# Nanobody mutations against a Microbacterium BetI-type repressor domain

The target is the BetI-type transcriptional repressor C-terminal domain-containing protein from Microbacterium.

Target sequence: MTTAADDVLQLGIVERNLDRRELVRMFSIVSAEATDPGHEAHDWLRQRYARVIADYAGAIAADRAAGRIDPPVGDDTALAALVITGWEGVQIRWLADDSDPVAAMSLLLSSALRPRAA

Starting nanobody, numbered sequentially along the chain: QVQLQESGGGLVQAGGSLRLSCAASGTISSLGYMGWYRQAPGKERELVAGILGDRYTLYADSVKSRFTISRDNAKNTVYLQMNSLKPEDTAVYYCAAADGPLFSNVYWGQGTQVTVSS

This is the structural model for those sequences.
Amino acid sequence: MTTAADDVLQLGIVERNLDRRELVRMFSIVSAEATDPGHEAHDWLRQRYARVIADYAGAIAADRAAGRIDPPVGDDTALAALVITGWEGVQIRWLADDSDPVAAMSLLLSSALRPRAA
Amino acid sequence: QVQLQESGGGLVQAGGSLRLSCAASGTISSLGYMGWYRQAPGKERELVAGILGDRYTLYADSVKSRFTISRDNAKNTVYLQMNSLKPEDTAVYYCAAADGPLFSNVYWGQGTQVTVSS
């Protein structure tokens, strides 16, 4: 059984092993432009955040209920938003300077979600 | 787990048309991404056309006005109508899809060859 934190770390590993750079770059550019309320993708961006934050908050809640994590914050939606927006920042850094997305996300996840040792 | 299957490639004379199809074996969210990429010999894989959700489309400058992307969410299928084909459009065309939190689920098809003879 994988945790929500494991899923995010696996994404970082996939990025190192598969060339996803063009897809990530396209998503980052469109997302930045779509912050303008007049942009054609604005509603898509708003709905995407609502969906992915809700989905990830559910994964965090399941891990919490199972005792797999011990976050210092009780608000699973806020934790999900932190992880998702942090991951987007990690991706932009990776595109800019080839920083290691796994190392950056491991620090964020250990701090925010506090996975318990098996 | 989603698998993508491309069809519709082949050999065509310059000025001709082809319609590519890509069927997903599972559901790609209506807020997800589907797109077409191509790779010619000795060149990097490049975006041809993409659709975010069911409405926002984007195209490479080299194919604007000639190619049209569309998506049938009920069939989990994306189409690429290619008109006024040129020898420079010769490439292997790959379908891509992305879904899930952080667009963590990324899928690639095996590719279909398009050859445009002069």

All structures and binding effects described here are computed, and none is measured.

## Step 1: p.Ser29Asn + p.Leu102Pro

One would expect p.Ser29Asn + p.Leu102Pro to bind more weakly than the starting design, which remains the incumbent. The binder's Ser29, in CDR1, hydrogen-bonds to target Arg51, while its Leu102, in CDR3, rests against target Leu11, Ile84 and Trp87. The variant cannot be placed reliably. Proline may reach this hydrophobic patch poorly or distort the loop, but neither mutation is tested alone.

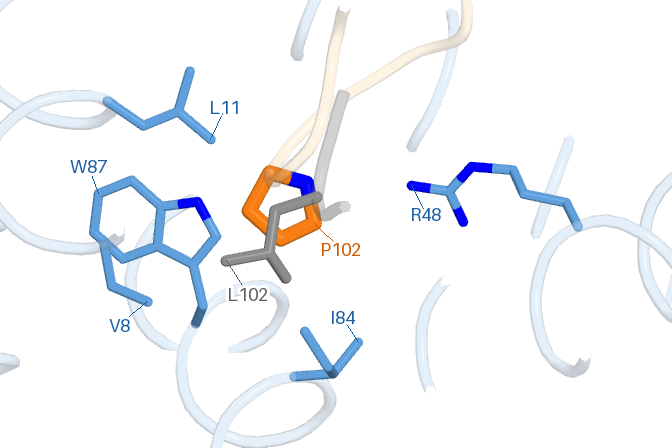
The p.Leu102Pro site near target Leu11, Ile84 and Trp87, with the old side chain gray, the new one orange and target residues blue. Dashes in these pictures mark polar contacts in a single prediction; the text goes by what most predictions agree on, which may be fewer bonds.

## Step 2: p.Leu31Ile + p.Ser104Glu

Under p.Leu31Ile + p.Ser104Glu, the predicted interface becomes neither stronger nor weaker, and the incumbent stays. In CDR1, Leu31 touches target Gln47 and Arg51 and makes a backbone hydrogen bond to Trp44, whereas Ile31 holds no consistent contact. In CDR3, Glu104 trades serine's contact with target Leu11 for a backbone hydrogen bond to Arg16. Binder Pro101 gains one to target Arg48, so gains and losses may cancel.

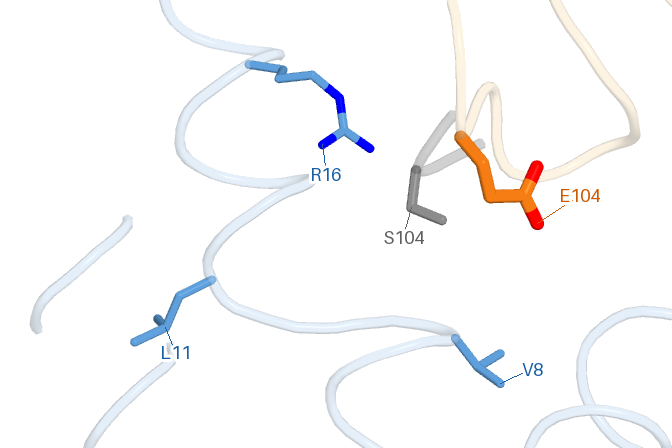
The p.Ser104Glu site with target Val8, Leu11 and Arg16.

## Step 3: p.Leu52Thr + p.Phe103Tyr

Relative to the incumbent, p.Leu52Thr + p.Phe103Tyr makes a poorer predicted binder and is dropped. The binder's Leu52, in CDR2, lies against target Phe27, Val30 and Trp44, and its Phe103, in CDR3, meets Phe27, Trp44 and Arg48. No dependable binding geometry emerges for the variant. Both mutations bring a hydroxyl to a largely nonpolar surface, which could be costly without a hydrogen-bond partner.

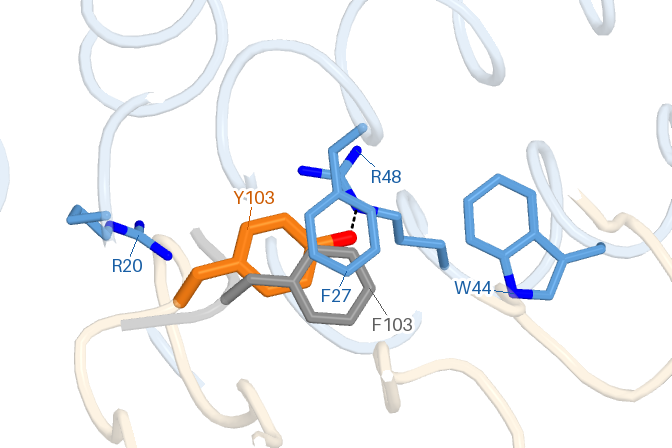
The p.Phe103Tyr site with target Arg20, Phe27, Trp44 and Arg48.

## Step 4: p.Gly32Tyr + p.Leu102Ile

The p.Gly32Tyr + p.Leu102Ile variant shows greatly reduced predicted binding and is discarded. Binder Gly32, in CDR1, only grazes target Trp44, and there may be no room for a ring there. Isoleucine keeps position 102 hydrophobic but branches nearer the backbone, perhaps fitting target Ile84 and Trp87 less well. The variant's placement is too uncertain to test either idea.

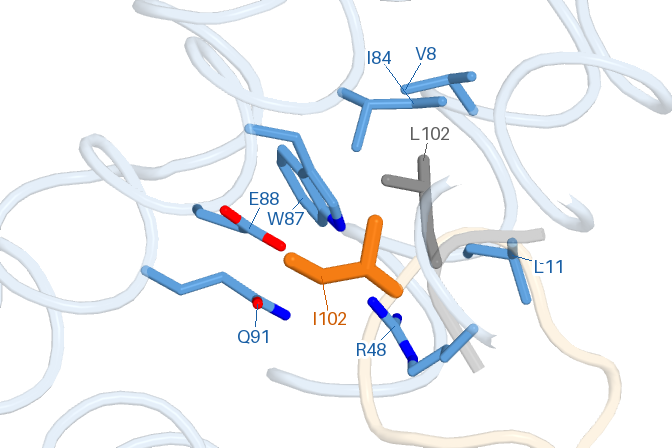
The p.Leu102Ile site with target Val8, Leu11, Ile84 and Trp87.

## Step 5: p.Leu52Lys + p.Val106Gln

One would expect p.Leu52Lys + p.Val106Gln to bind far more weakly than the incumbent, which is kept. Lysine puts a charge where binder Leu52 meets target Phe27, Val30 and Trp44. Glutamine puts an amide where Val106, in CDR3, touches target Arg20 and Leu23. The model finds no convincing complex, plausibly because these polar groups are costly to bury.

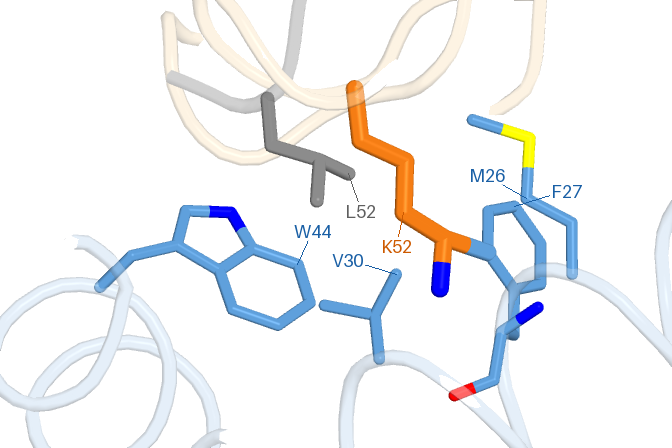
The p.Leu52Lys site with target Met26, Phe27, Val30 and Trp44.

## Step 6: p.Leu31Ile + p.Leu52Gly

Under p.Leu31Ile + p.Leu52Gly, the predicted interface becomes weaker, so the incumbent stands. The variant has no trustworthy orientation on the target. Binder Ile31 is tolerated in step 2, albeit with a different partner, so suspicion falls on Gly52, which has no side chain to cover target Phe27, Val30 and Trp44.

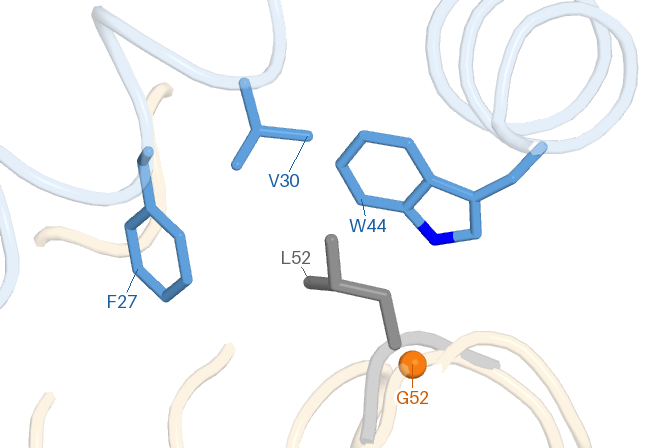
The p.Leu52Gly site with target Phe27, Val30 and Trp44, the variant overlaid on the earlier design's pose.

## Step 7: p.Leu31Asn + p.Leu102Phe

Relative to the incumbent, p.Leu31Asn + p.Leu102Phe makes a roughly equivalent predicted binder and is not adopted. Binder Asn31 keeps the backbone hydrogen bond to target Trp44 and touches Arg48 instead of Gln47 and Arg51. Binder Phe102 retains target Ile84 and Trp87 but loses Leu11. An aromatic ring apparently fits here, though one mutation could be masking the other's effect.

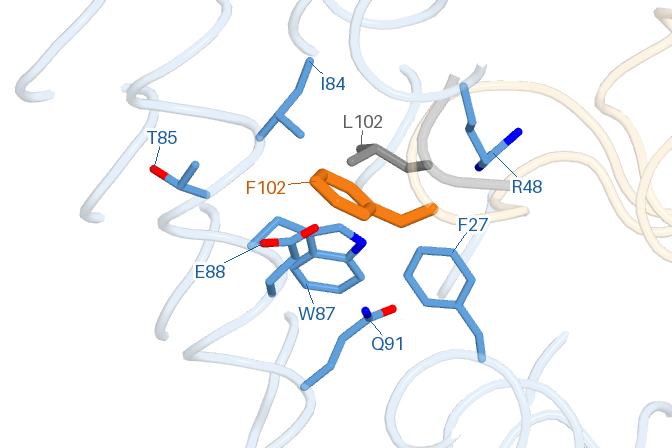
The p.Leu102Phe site with target Phe27, Arg48, Ile84 and Trp87.

## Step 8: p.Ser29Asp + p.Leu52Gln

The p.Ser29Asp + p.Leu52Gln variant shows reduced predicted binding and is set aside. Aspartate could in principle pair with target Arg51, the partner of binder Ser29, but the modelled complex is too uncertain to show this. Glutamine is another polar replacement for binder Leu52, adding to the impression that target Phe27, Val30 and Trp44 need a hydrophobic neighbour.

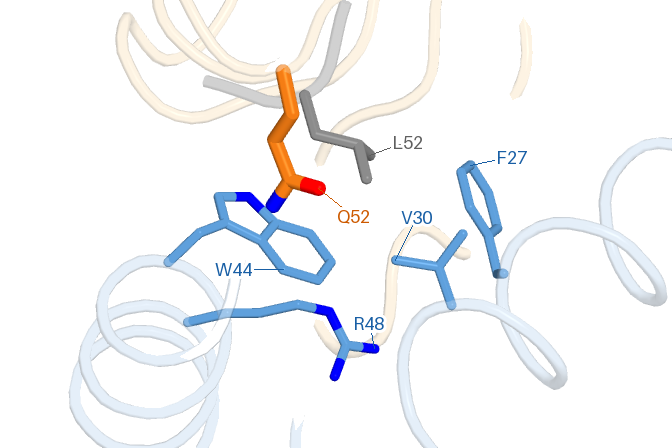
The p.Leu52Gln site with target Phe27, Val30, Trp44 and Arg48, the variant superimposed on the earlier design's pose.

## Step 9: p.Tyr33Thr + p.Leu102Tyr

One would expect p.Tyr33Thr + p.Leu102Tyr to bind more weakly than the incumbent, which again stays. Binder Tyr33, in CDR1, spans target Leu23, Met26 and Phe27, a reach threonine probably cannot match. Tyrosine at binder position 102 brings a hydroxyl toward the nonpolar patch around target Ile84 and Trp87. Either could explain why the variant has no well-defined placement.

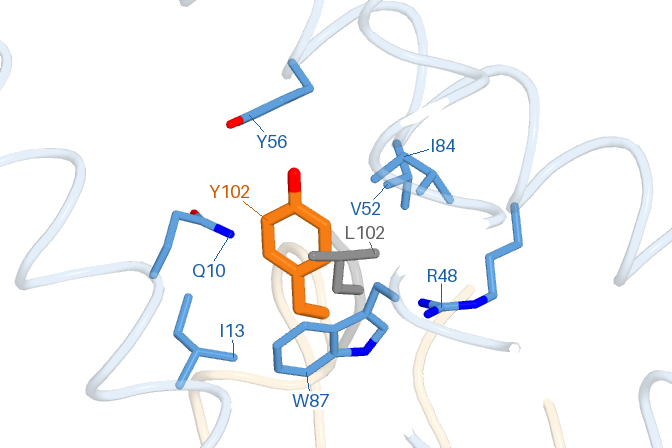
The p.Leu102Tyr site with target Val52, Tyr56, Ile84 and Trp87.

## Step 10: p.Leu102Phe + p.Phe103Trp

Under p.Leu102Phe + p.Phe103Trp, the predicted interface becomes stronger, and this variant is the new incumbent. Binder Phe102 keeps leucine's contacts with target Leu11, Ile84 and Trp87 and extends to Val8, Tyr56 and Val83. Binder Trp103 preserves those with target Phe27, Trp44 and Arg48 and adds a backbone hydrogen bond to Arg20. Binder Pro101 gains one to target Arg48.

The larger rings seem to fill the space between the target's helices more completely. Since Phe102 brings no net gain in step 7, the credit belongs to the pair.

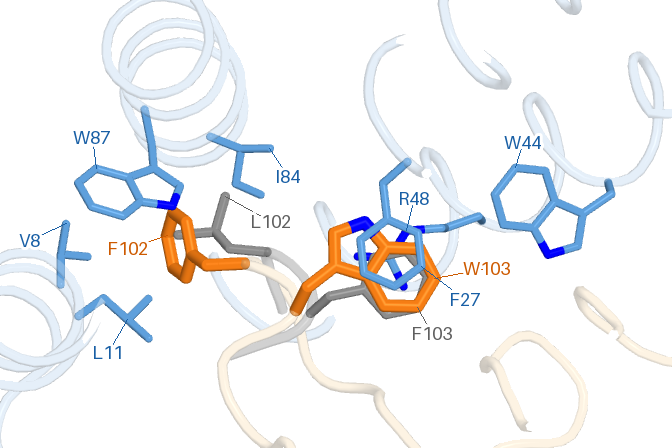
The p.Leu102Phe + p.Phe103Trp sites with target Val8, Leu11, Phe27, Trp44, Arg48, Ile84 and Trp87.

## Step 11: p.Ser104Arg + p.Val106Tyr

Relative to the incumbent, p.Ser104Arg + p.Val106Tyr makes a better predicted binder, and both mutations carry forward. Binder Arg104 still touches target Leu11 and forms a salt bridge with Asp7. Binder Tyr106 keeps valine's contact with target Leu23, reaches Arg20 and hydrogen-bonds to the backbone of Asp19. Both longer side chains thus find polar partners beside hydrophobic contacts, which may outweigh binder Tyr33 and Leu52 losing touch with target Phe27.

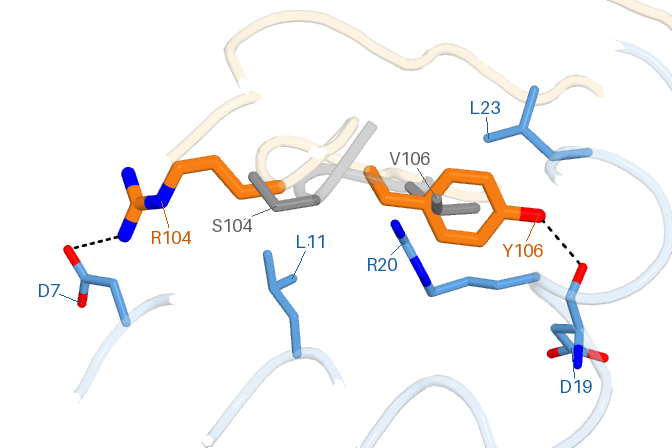
The p.Ser104Arg + p.Val106Tyr sites with target Asp7, Leu11, Asp19, Arg20 and Leu23.

## Step 12: p.Gly32Val + p.Phe102Leu

The p.Gly32Val + p.Phe102Leu variant shows sharply reduced predicted binding and is rejected. It cannot be positioned with confidence. Reverting binder Phe102 probably gives up its reach to target Val8, Tyr56 and Val83, yet leucine supports a defined complex in the starting design. That points toward Val32: as in step 4, adding a side chain next to target Trp44 accompanies a large drop.

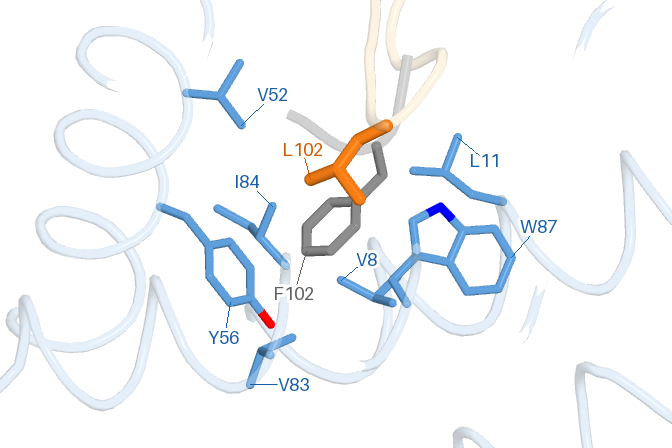
The p.Phe102Leu site with target Val8, Leu11, Tyr56, Val83, Ile84 and Trp87.

## Step 13: p.Leu52Phe + p.Tyr56Ile

One would expect p.Leu52Phe + p.Tyr56Ile to bind more tightly than the incumbent, which it replaces. Binder Phe52 keeps target Met26, Val30 and Trp44 and adds Leu23 and Phe27. Also in CDR2, Ile56 gives up tyrosine's contacts with target His39 and Glu40, retains Val30 and Ala41, and gains Trp44.

Binder Leu47 and Leu58 pick up target Glu22 and Ile29, respectively, while Trp103 loses target Trp44 and Trp87. Together the mutations appear to give CDR2 a closer hydrophobic fit.

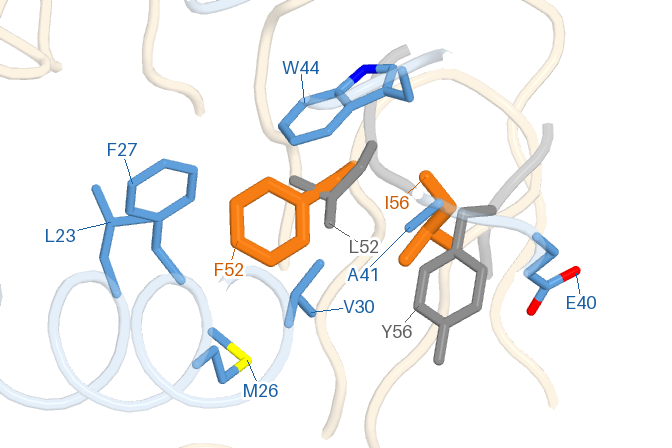
The p.Leu52Phe + p.Tyr56Ile sites with target Leu23, Met26, Phe27, Val30, Ala41 and Trp44.

## Step 14: p.Arg104Glu + p.Tyr106Val

Under p.Arg104Glu + p.Tyr106Val, the predicted interface becomes weaker, and the incumbent holds. Binder Val106 still touches target Arg20 but loses Leu23 and the hydrogen bond to Asp19. Binder Glu104 touches target Leu11 just as arginine does, and the Asp7 salt bridge is already absent from the incumbent's model. Losing tyrosine is therefore the more visible explanation, although the charge reversal and shifted CDR1 hydrogen bonds may contribute.

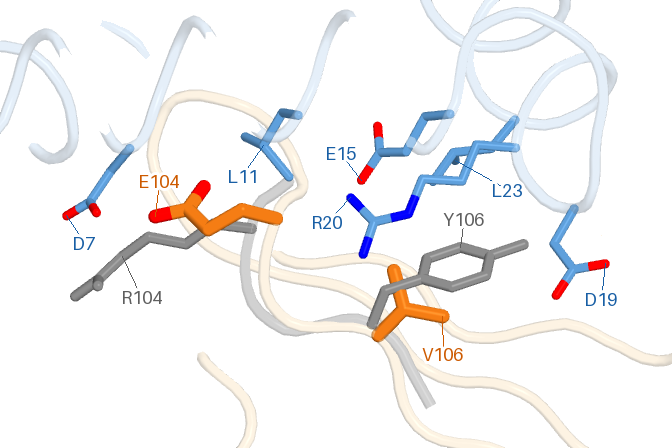
The p.Arg104Glu + p.Tyr106Val sites with target Asp7, Leu11, Asp19, Arg20 and Leu23.

## Step 15: p.Ile56Asn + p.Phe102Tyr

Relative to the incumbent, p.Ile56Asn + p.Phe102Tyr makes a much poorer predicted binder and is not kept. Asparagine brings an amide to where binder Ile56 meets target Val30, Ala41 and Trp44. Tyrosine adds a hydroxyl to binder Phe102, which sits among target Val8, Leu11, Val83 and Ile84. No reliable complex results, and unsatisfied polar groups at either site could be responsible.

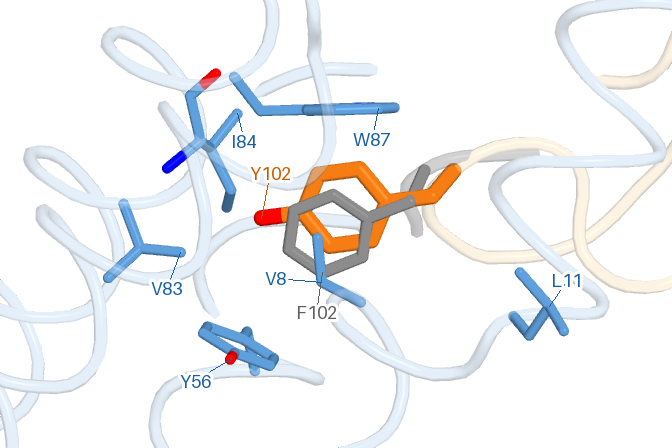
The p.Phe102Tyr site with target Val8, Leu11, Tyr56, Val83, Ile84 and Trp87.

## Step 16: p.Phe52Leu + p.Pro101Tyr

The p.Phe52Leu + p.Pro101Tyr variant shows essentially unchanged predicted binding, so the incumbent remains. Binder Leu52 loses target Leu23 but retains Met26, Phe27, Val30 and Trp44, and binder Leu47 and Leu58 also shed contacts. In CDR3, Tyr101 keeps proline's contact with target Val52 and extends to Asp55 and Tyr56. The added CDR3 surface may offset those losses.

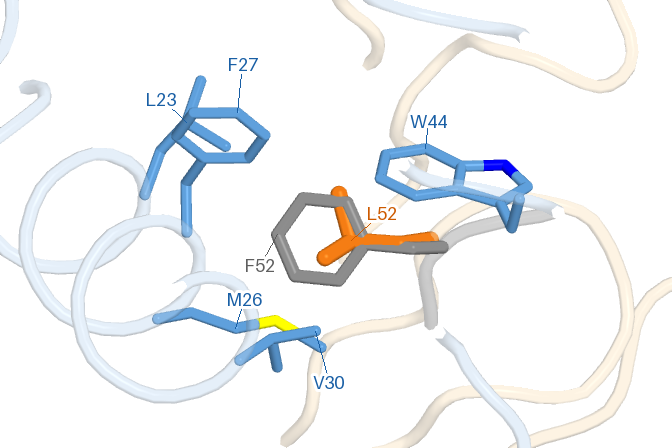
The p.Phe52Leu site with target Leu23, Met26, Phe27, Val30 and Trp44.

## The resulting design

The best design is the one from step 13, carrying p.Leu52Phe + p.Tyr56Ile + p.Leu102Phe + p.Phe103Trp + p.Ser104Arg + p.Val106Tyr. It is predicted to bind far better than the start, through a confidently modelled interface.

Final sequence: QVQLQESGGGLVQAGGSLRLSCAASGTISSLGYMGWYRQAPGKERELVAGIFGDRITLYADSVKSRFTISRDNAKNTVYLQMNSLKPEDTAVYYCAAADGPFWRNYYWGQGTQVTVSS

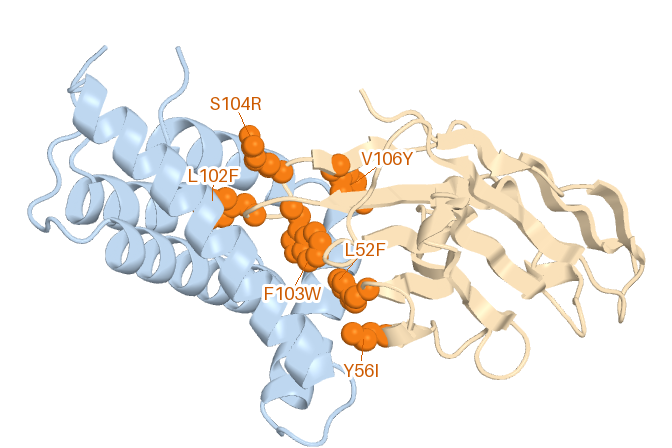
The whole final complex, with the target pale blue, the binder pale orange and side chains that differ from the start as orange spheres.

## What this target wants from a binder

The predictions favor hydrophobic coverage of two helical patches, although mutations are always paired, so single-position preferences are inferences. The first patch, around target Val8, Leu11, Val83, Ile84 and Trp87, suits phenylalanine at binder position 102, with tryptophan at 103 reaching across to target Phe27 and Arg48. The second, formed by target Leu23, Met26, Phe27, Val30 and Trp44, suits phenylalanine or leucine at binder position 52, supported by Tyr33, Ile56 and Leu58.

Around these, the models favor binder Tyr106, whose ring meets target Leu23 while it hydrogen-bonds to Asp19. Binder Arg104 belongs to the best combination, but its salt bridge does not persist. Binder positions 31 and 101 appear more tolerant.

The predictions argue against replacing binder Gly32, against small, polar or charged residues at 52, and against proline, isoleucine or tyrosine at 102. With less evidence, they also discourage threonine at 33, asparagine at 56 and tyrosine at 103.